Student: The target is an XRE family transcriptional regulator: MPKLLRKGAGQPLRDAMSARGLSGPRLAEQTRRVDPAGRGVSPATIGRLTGTGKTARDACEMATAWWIAEALDEPLQSLFRMPTHSTATVER

The starting antibody Fv, numbered sequentially along each chain, is: VH: QVQLVQSGAEVKKPGASVKVSCKASGYDFTSSFMHWVRQAPGQGLEWMGRIIPKSGYTKYAPRLQDRVTMTRDTSTSTVYMELSSLRSEDTAVYYCARGYFFGKPKIYWGQGTTVTVSS VL: DVVMTQSPLSLPVTLGQPASISCKSSQSFLNEDNFIFVNWFQQRPGQSPRRLIYENSKLDSGVPDRFSGSGSGTDFTLKISRVEAEDVGVYYCMQYFTPTYTFGQGTRLEIK

The two are predicted to dock like this:
């Protein structure tokens, strides 16, 4: 399954969090509430997706992106995109 | 083995409320979404909303948000959909559906419940 | 709300011939967005709906490979390479780009 890529090196995600006053750990908690299984997204994963340094990651699994978007009450496409054209997703 | 069994047909007058149940078996009731989808006679499908059985959290279609309430009872593995202030255009078959609309896991549907709103 | 518009609404097809159903979304996505969060559902006469295609192009479990989905941007297509009698029913696209999901109005497939 291809992974999704954060838009704008994570800036839309950081902006959505800031608008709601949510830290990484608090967003992780909110993702546990919207995931029916209660697992959500770990704070470490959110940190990698919101980061701007060497530990930052552009890619995440579909479910990860989905829980984040649900927790933020944002359309998925405002935060994430599919990899461009026919090239296979480059995972980081 | 996954089974969703819905309550029986209802006939209601305009202005009344209806509450439809959907009893789940054959899986962990708290591990997935439960959606409600309705279909008016000769018309297409309309997503009404979903509930997360573990937390009780809901999200509703904007058109129905003021009239629909979804609840669950984890002790009986049952979800409920209540629609108030019924109108003739609410006449439909109402389905519960278990699963995620995204991703590979399969979606399971109840048999449907016919609700008729007539004077 | 994202509106999903299907065409045609009625599709008579000769057995063994191909069929193609179009679905268009009312929201245009950013040029760099390739989101393909479209499901396709089939509803046979007298039955509950059944998912055929998820993520625009992936076949659900037990769905024959004569079904295929494709599309991008605002334009999506369900194809049946060779229509069989059991394919009679109504087909719906559904978007899940937004947290409130919407179906197309349906395409009735009949054997002529």
């Amino acid at each position: 399954m291809p992974k999704l890529l954060r838009k704008g090196a994570g800036q839309p995600l950081r902006d959505a969090m800031s608008a709601r006053g949510l830290s990484g750990p608090r967003l992780a908690e909110q993702t546990r509430r919207v995931d029916p299984a209660g697992r959500g997204v770990s704070p470490a994963t959110i940190g990698r997706l919101t980061g701007t340094g060497k530990t930052a990651r552009d890619a995440c699994e579909m479910a990860t992106a989905w829980w984040i978007a649900e927790a933020l009450d944002e359309p998925l496409q405002s935060l994430f995109r599919m990899p461009t054209h026919s090239t296979a997703t480059v995972e980081r | 083995q996954v089974q969703l069994v819905q309550s029986g047909a209802e006939v209601k007058k305009p202005g009344a409320s209806v509450k439809v149940s959907c009893k789940a078996s054959g899986y962990d009731f708290t591990s997935s979404f439960m959606h409600w989808v309705r279909q008016a006679p000769g018309q297409g499908l309309e997503w009404m909303g979903r509930i997360i059985p573990k937390s009780g959290y809901t999200k509703y279609a904007p058109r129905l948000q003021d009239r629909v309430t979804m609840t669950r009872d984890t002790s009986t593995s049952t979800v409920y959909m209540e629609l108030s202030s019924l109108r003739s255009e609410d006449t439909a078959v109402y389905y519960c559906a278990r699963g995620y609309f995204f991703g590979k896991p399969k979606i399971y549907w109840g048999q449907g419940t016919t609700v008729t709103v007539s004077s | 709300d994202v509106v999903m518009t299907q065409s045609p609404l009625s599709l008579p097809v000769t057995l063994g011939q191909p069929a193609s159903i179009s679905c268009k979304s009312s929201q245009s996505f950013l040029n760099e967005d390739n989101f393909i969060f479209v499901n396709w559902f089939q509803q046979r006469p007298g039955q509950s709906p059944r998912r055929l295609i998820y993520e625009n192009s992936k076949l659900d479990s037990g769905v024959p490979d004569r079904f295929s989905g494709s599309g991008s941007g605002t334009d999506f297509t369900l194809k049946i390479s060779r229509v069989e009698a059991e394919d009679v029913g109504v087909y719906y696209c559904m978007q899940y780009f937004t947290p409130t999901y919407t179906f197309g109005q349906g395409t009735r497939l009949e054997i002529k």

Tutor: All structures and binding changes here are computed predictions, not experimental observations.

Student: What does light T98P do? The threonine, in CDR-L3, has no stable contact with the target.

Tutor: Predicted affinity is about the same, so the starting design remains the reference, the best design so far. The proline rests against target W66, with no evident benefit.

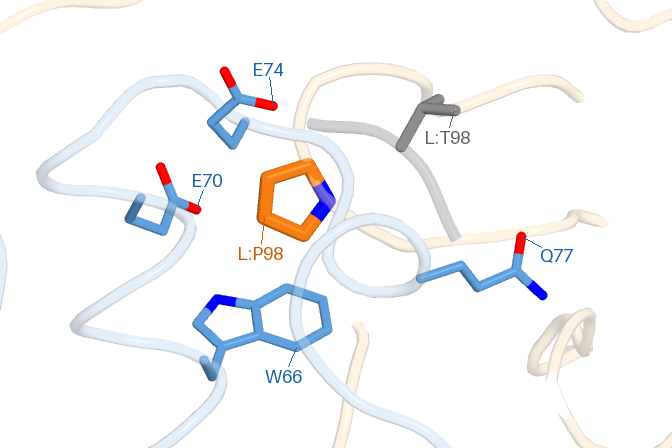
Light T98P near target W66 and E70, with the old side chain gray, the new one orange and target residues blue. In every panel, a dashed line is a polar contact in that particular model; the text follows the consensus of the predictions, so the two can differ.

Student: Heavy K54, in CDR-H2, hydrogen-bonds to the backbone of target A37. What about K54I?

Tutor: Predicted affinity is lower, and lysine stays. Isoleucine's side chain cannot make that bond, which may matter, but the variant's pose is too uncertain to support an explanation.

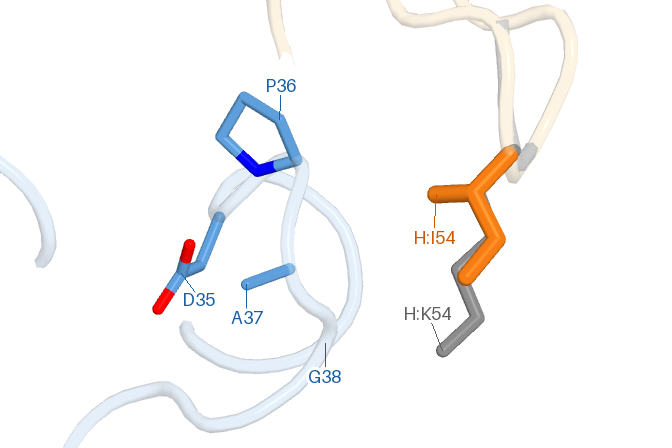
Heavy K54I laid onto the earlier design's pose, near target P36 and A37.

Student: Next come heavy G103L and light E55F. The CDR-H3 glycine has no lasting contact, and the CDR-L2 glutamate only grazes target M62.

Tutor: The pair has higher predicted affinity and becomes the reference. Light F55 lies against target M1, P2, M62 and M82, while heavy L103 brushes target M62 and A63. An aromatic ring probably suits this methionine-rich patch better than a charge does, though either mutation could contribute.

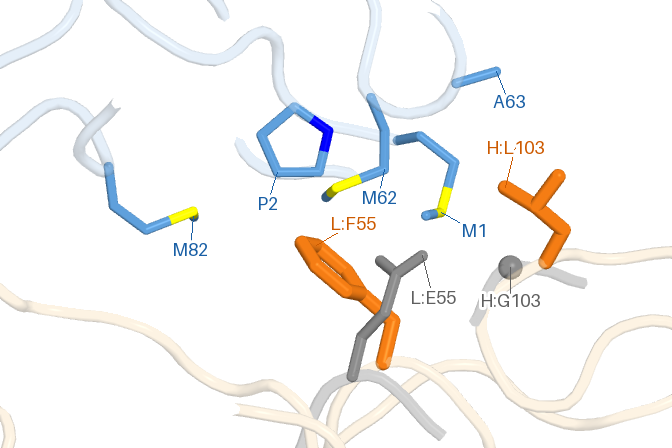
Light E55F and heavy G103L with target M1, P2, M62, A63 and M82.

Student: And light L30M with light P99R? The CDR-L1 leucine makes no regular contact, and the CDR-L3 proline skims target W66 and E70.

Tutor: Predicted affinity is higher, and both carry forward. Light M30 stays out of contact, but light R99 meets target W66 and A69, forms a salt bridge with E70 and hydrogen-bonds to the E74 backbone. A positive charge beside this acidic stretch plausibly helps, although it is not tested alone.

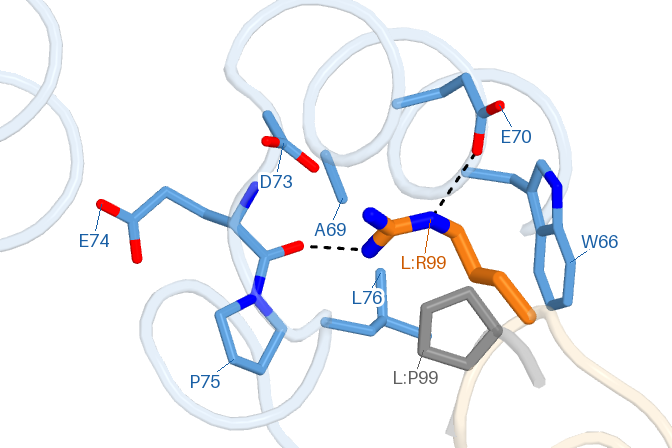
Light P99R with target W66, A69, E70 and E74.

Student: What of heavy I52M with light F35V? The CDR-H2 isoleucine touches target V34 and P36, and the CDR-L1 phenylalanine covers target L76, Q77 and M82.

Tutor: This variant is lower in predicted affinity and is dropped. Heavy M52 keeps only target P36, light V35 makes just glancing contacts, and heavy F33 loses target P36 and W67. Valine may be too small to replace the ring, but the two mutations' effects cannot be separated.

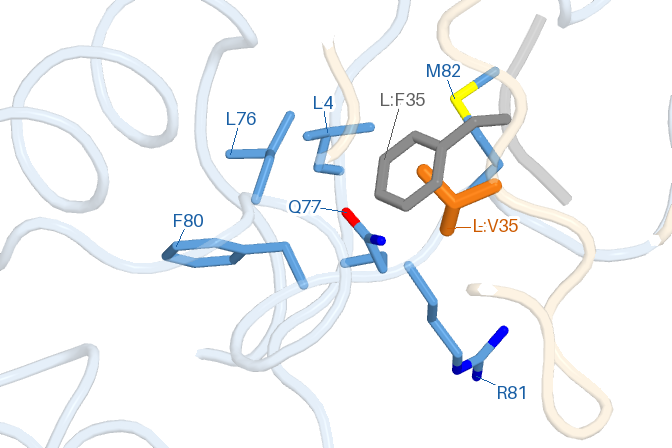
Light F35V with target L76, Q77, R81 and M82.

Student: Light E32S comes with light F55E. The CDR-L1 glutamate grazes target K7, R81 and M82, and the phenylalanine covers the methionine-rich patch.

Tutor: Lower predicted affinity leaves the reference as it is. Light S32 has no stable contact, and light E55 only brushes target P2 and M62. That again suggests the patch prefers a ring, though a second mutation is again involved.

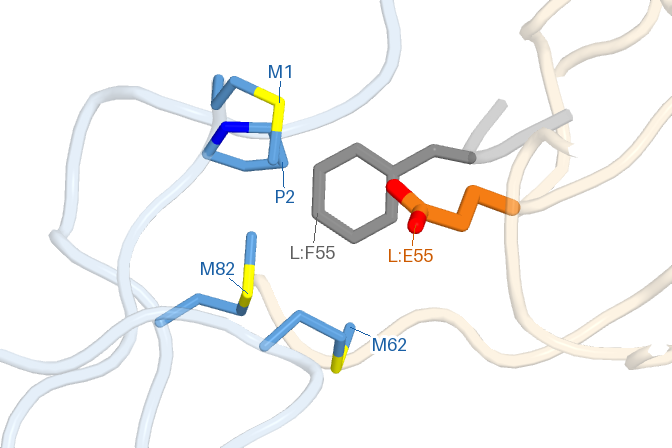
Light F55E with target M1, P2, M62 and M82.

Student: Heavy R50, in CDR-H2, forms a salt bridge with target E70. How does R50K fare?

Tutor: With lysine, predicted affinity is higher, giving a new reference. The bridge persists, heavy Y57 gains a hydrogen bond to target E70 and heavy S55 meets target R33, while heavy K59 loses its own bridge to E70. The smaller cation may let its neighbours settle differently.

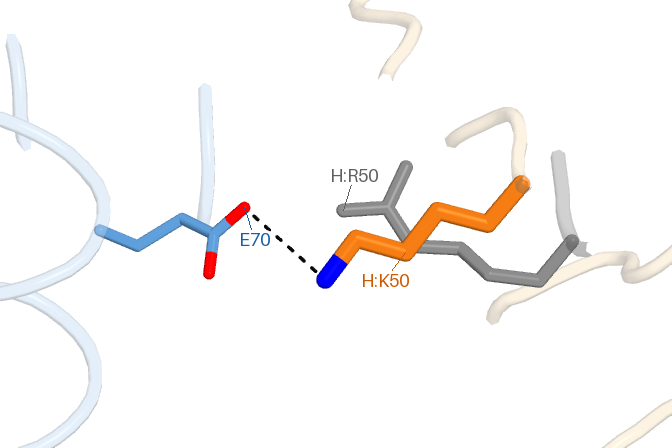
Heavy R50K with target E70.

Student: Heavy S55 now touches target R33 and hydrogen-bonds to its backbone. What about S55N?

Tutor: Predicted affinity hardly moves, so serine stays. Asparagine makes the same backbone bond, which may be why losing some nearby packing is tolerated.

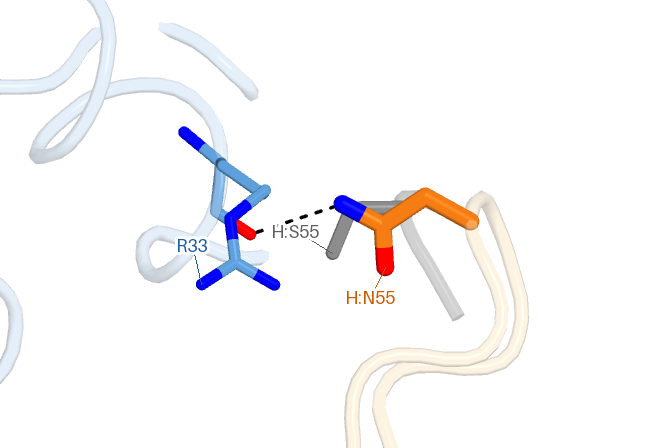
Heavy S55N with target R33.

Student: And light F35D? In the reference, the ring spans target L76, Q77, F80, R81 and M82.

Tutor: It gives lower predicted affinity and is discarded. Aspartate holds none of those contacts, and light D33 loses its salt bridge to target K7 and its backbone bond to target M82. As with valine, the likely problem is removing a large nonpolar surface.

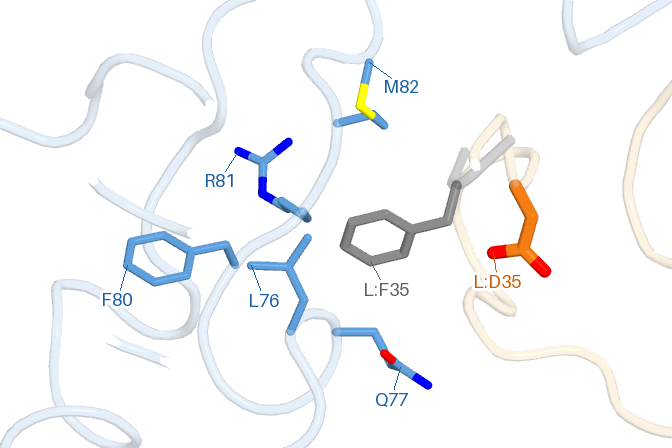
Light F35D with target L76, Q77, F80, R81 and M82.

Student: Light F97, in CDR-L3, leans on target Q77. What does F97Q do?

Tutor: Predicted affinity comes out lower, so phenylalanine remains. Glutamine still touches target Q77, so that contact does not explain the result. The cost may be indirect, since light F37 loses target M62 and light K58 loses target M1.

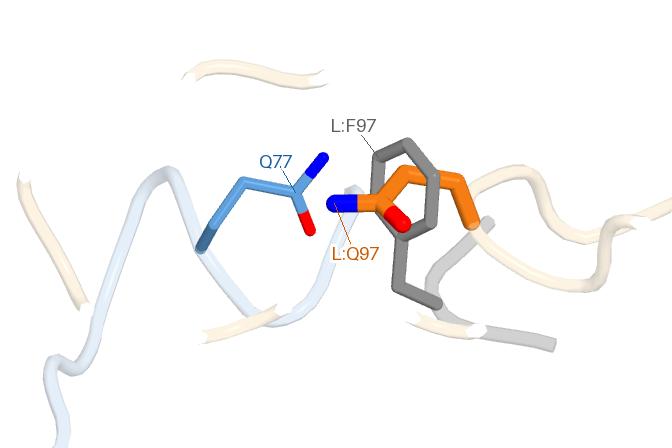
Light F97Q with target Q77.

Student: Heavy Y100, in CDR-H3, sits against target P36 and W67. What happens with Y100N?

Tutor: There is little change in predicted affinity, and the reference stands. Asparagine keeps neither contact, which suggests that the ring contributes less than its position implies.

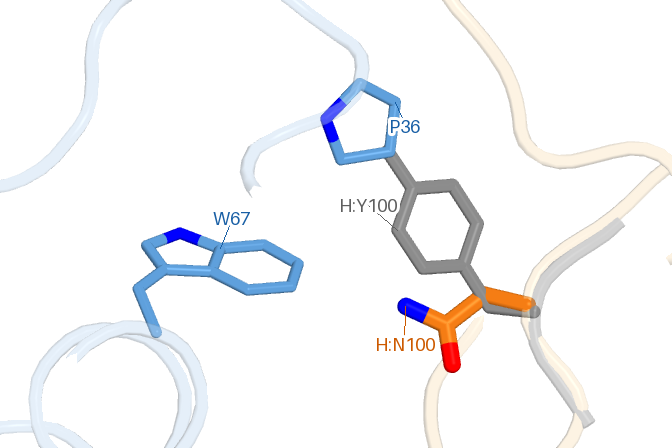
Heavy Y100N with target P36 and W67.

Student: What does light T98P do in the current reference, where the threonine still lacks a stable contact?

Tutor: This time predicted affinity is higher, and proline is adopted. It only skims target P75 and Q77, but neighbouring light R99 leaves target W66 and A69 and hydrogen-bonds to the backbone of target D73. Proline may shape the loop to position that arginine, which the earlier proline variant lacks.

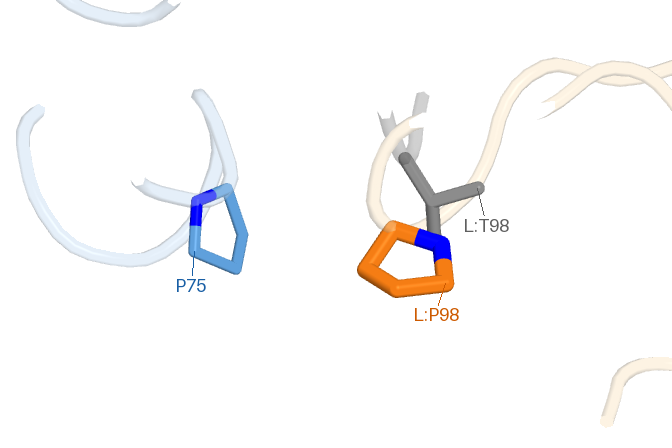
Light T98P with target P75.

Student: How about heavy I52Q with heavy K54F? The isoleucine touches target V34 and P36, and the lysine bonds to the backbone of target A37.

Tutor: Predicted affinity is far lower, and neither is kept. Heavy Q52 merely grazes target R33 and V34, heavy F54 finds no lasting partner, and heavy L103 loses target A63 and W67. Giving up nonpolar contact and a hydrogen bond together may loosen this side of the interface.

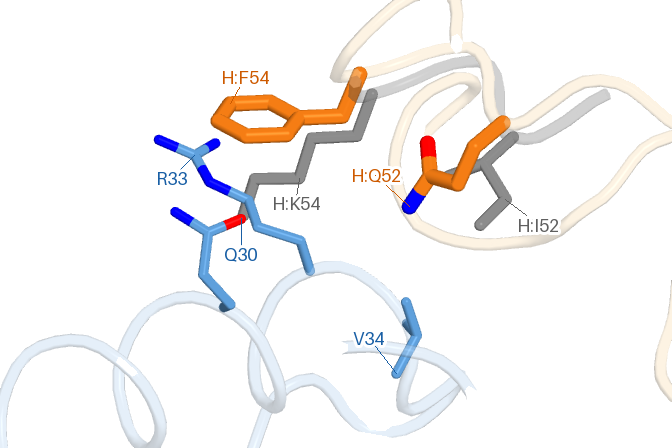
Heavy I52Q and K54F near target Q30, R33 and V34, with the old binder laid onto the new pose.

Student: Heavy L103F is paired with light R99D. The leucine contacts target M62, A63, W66 and W67, while the arginine lies along target D73, E74 and P75, with a salt bridge to D73.

Tutor: The reference stays, because this pair is far lower in predicted affinity. Heavy F103 retains the leucine's contacts except target W67, whereas light D99 puts a negative charge beside target D73. Repulsion is a likely cause, though the bulkier ring may share the blame.

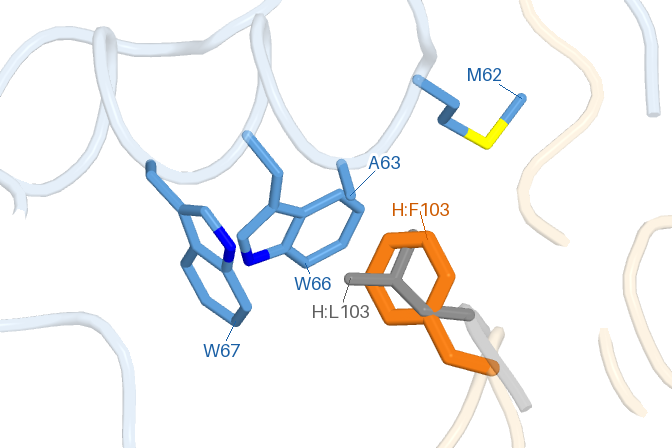
Heavy L103F with target M62, A63, W66 and W67.

Student: And heavy I52A, at the position touching target V34 and P36?

Tutor: Higher predicted affinity makes this the reference. Alanine touches only target P36, and heavy K54 loses its bond to target A37, so the contacts do not explain the gain. Perhaps a small side chain fits more easily here than isoleucine, methionine or glutamine.

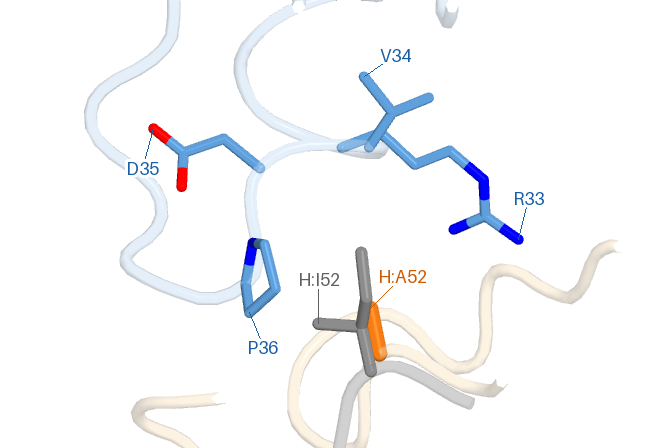
Heavy I52A with target V34 and P36.

Student: What about heavy Y100R with light F37Y? The tyrosine meets target P36 and W67, and the CDR-L1 phenylalanine meets target M62, W66 and L76.

Tutor: Together they give far lower predicted affinity and are set aside. Heavy R100 has no stable contact, light Y37 trades target W66 for M82, and heavy L103 loses target M62, A63 and W66. Since asparagine is tolerated at heavy 100, losing that ring seems insufficient to explain it. The added charge, the new hydroxyl or both may disturb the nonpolar centre.

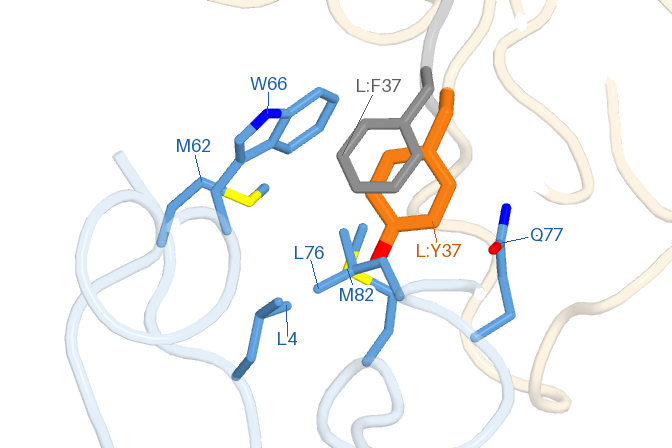
Light F37Y with target M62, W66, L76 and M82.

Student: Heavy K54 now only brushes target P36 and A37. What does K54M do?

Tutor: Predicted affinity is essentially unchanged, and lysine is retained. Methionine lightly touches the same residues and target G38. Unlike in the earlier mutations here, there is no hydrogen bond left to lose, which may explain the tolerance.

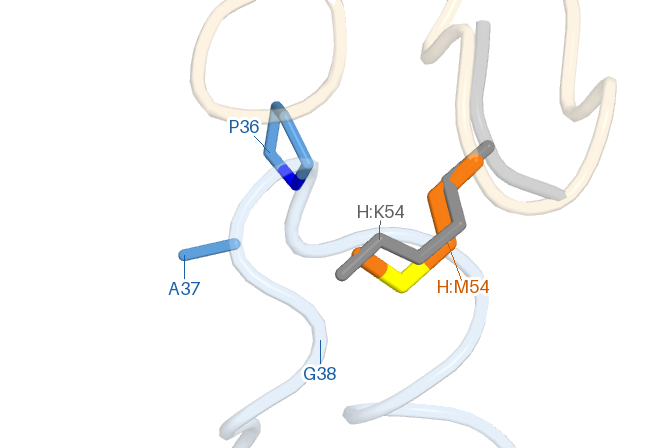
Heavy K54M with target P36, A37 and G38.

Student: And heavy S31D? This CDR-H1 serine also skims target P36 and A37.

Tutor: The variant roughly matches the reference in predicted affinity and is not adopted. Aspartate makes the same faint contacts, so this position is probably peripheral.

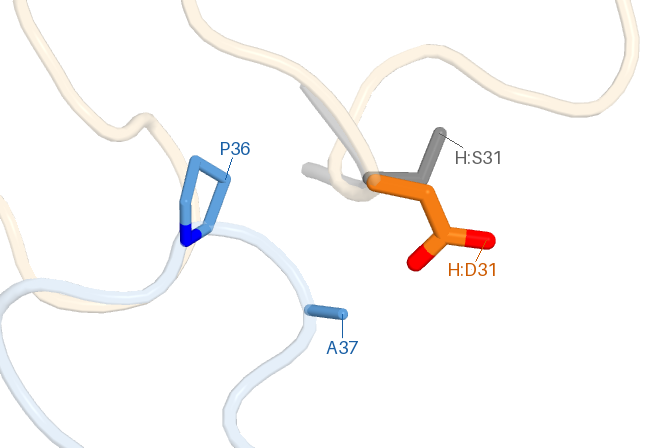
Heavy S31D with target P36 and A37.

Student: Which design is best overall?

Tutor: It carries heavy R50K, I52A and G103L with light L30M, E55F, T98P and P99R. Its predicted affinity is far higher than the starting design's, and its interface is modelled with confidence. Its sequence is: VH: QVQLVQSGAEVKKPGASVKVSCKASGYDFTSSFMHWVRQAPGQGLEWMGKIAPKSGYTKYAPRLQDRVTMTRDTSTSTVYMELSSLRSEDTAVYYCARGYFFLKPKIYWGQGTTVTVSS VL: DVVMTQSPLSLPVTLGQPASISCKSSQSFMNEDNFIFVNWFQQRPGQSPRRLIYFNSKLDSGVPDRFSGSGSGTDFTLKISRVEAEDVGVYYCMQYFPRTYTFGQGTRLEIK

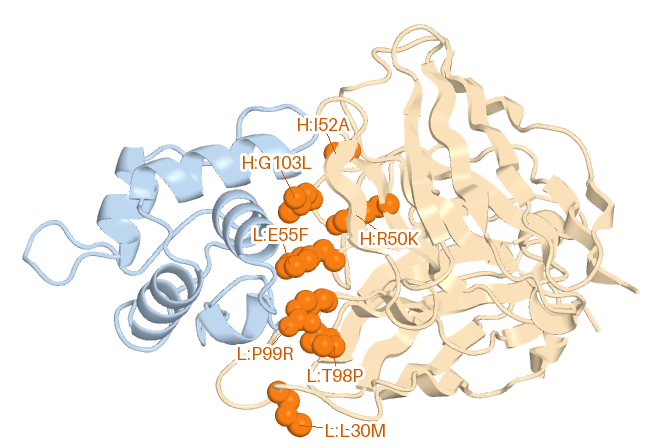
The final complex, with the target pale blue, the binder pale orange and side chains that differ from the start as orange spheres.

Student: So what does this target want from a binder?

Tutor: The predictions favor nonpolar cover for target M62, W66, W67 and their surroundings, supplied by heavy F33, F102 and L103 and light F37 and Y96. They also favor phenylalanine at light 35 against target L76 and M82, at light 55 on the methionine-rich patch, and at light 97 beside target Q77.

The acidic stretch appears to suit positive charges, with heavy K50 at target E70 and light R99, next to a proline at light 98, at target D73. Alanine does best among the residues tried at heavy 52, while heavy 31, 55 and 100 tolerate some change.

The predictions argue against small or acidic residues at light 35 and glutamine at light 97. On the evidence of paired mutations only, they also discourage acids at light 55 or 99, and added charge or polarity around the nonpolar centre through heavy R100 with light Y37.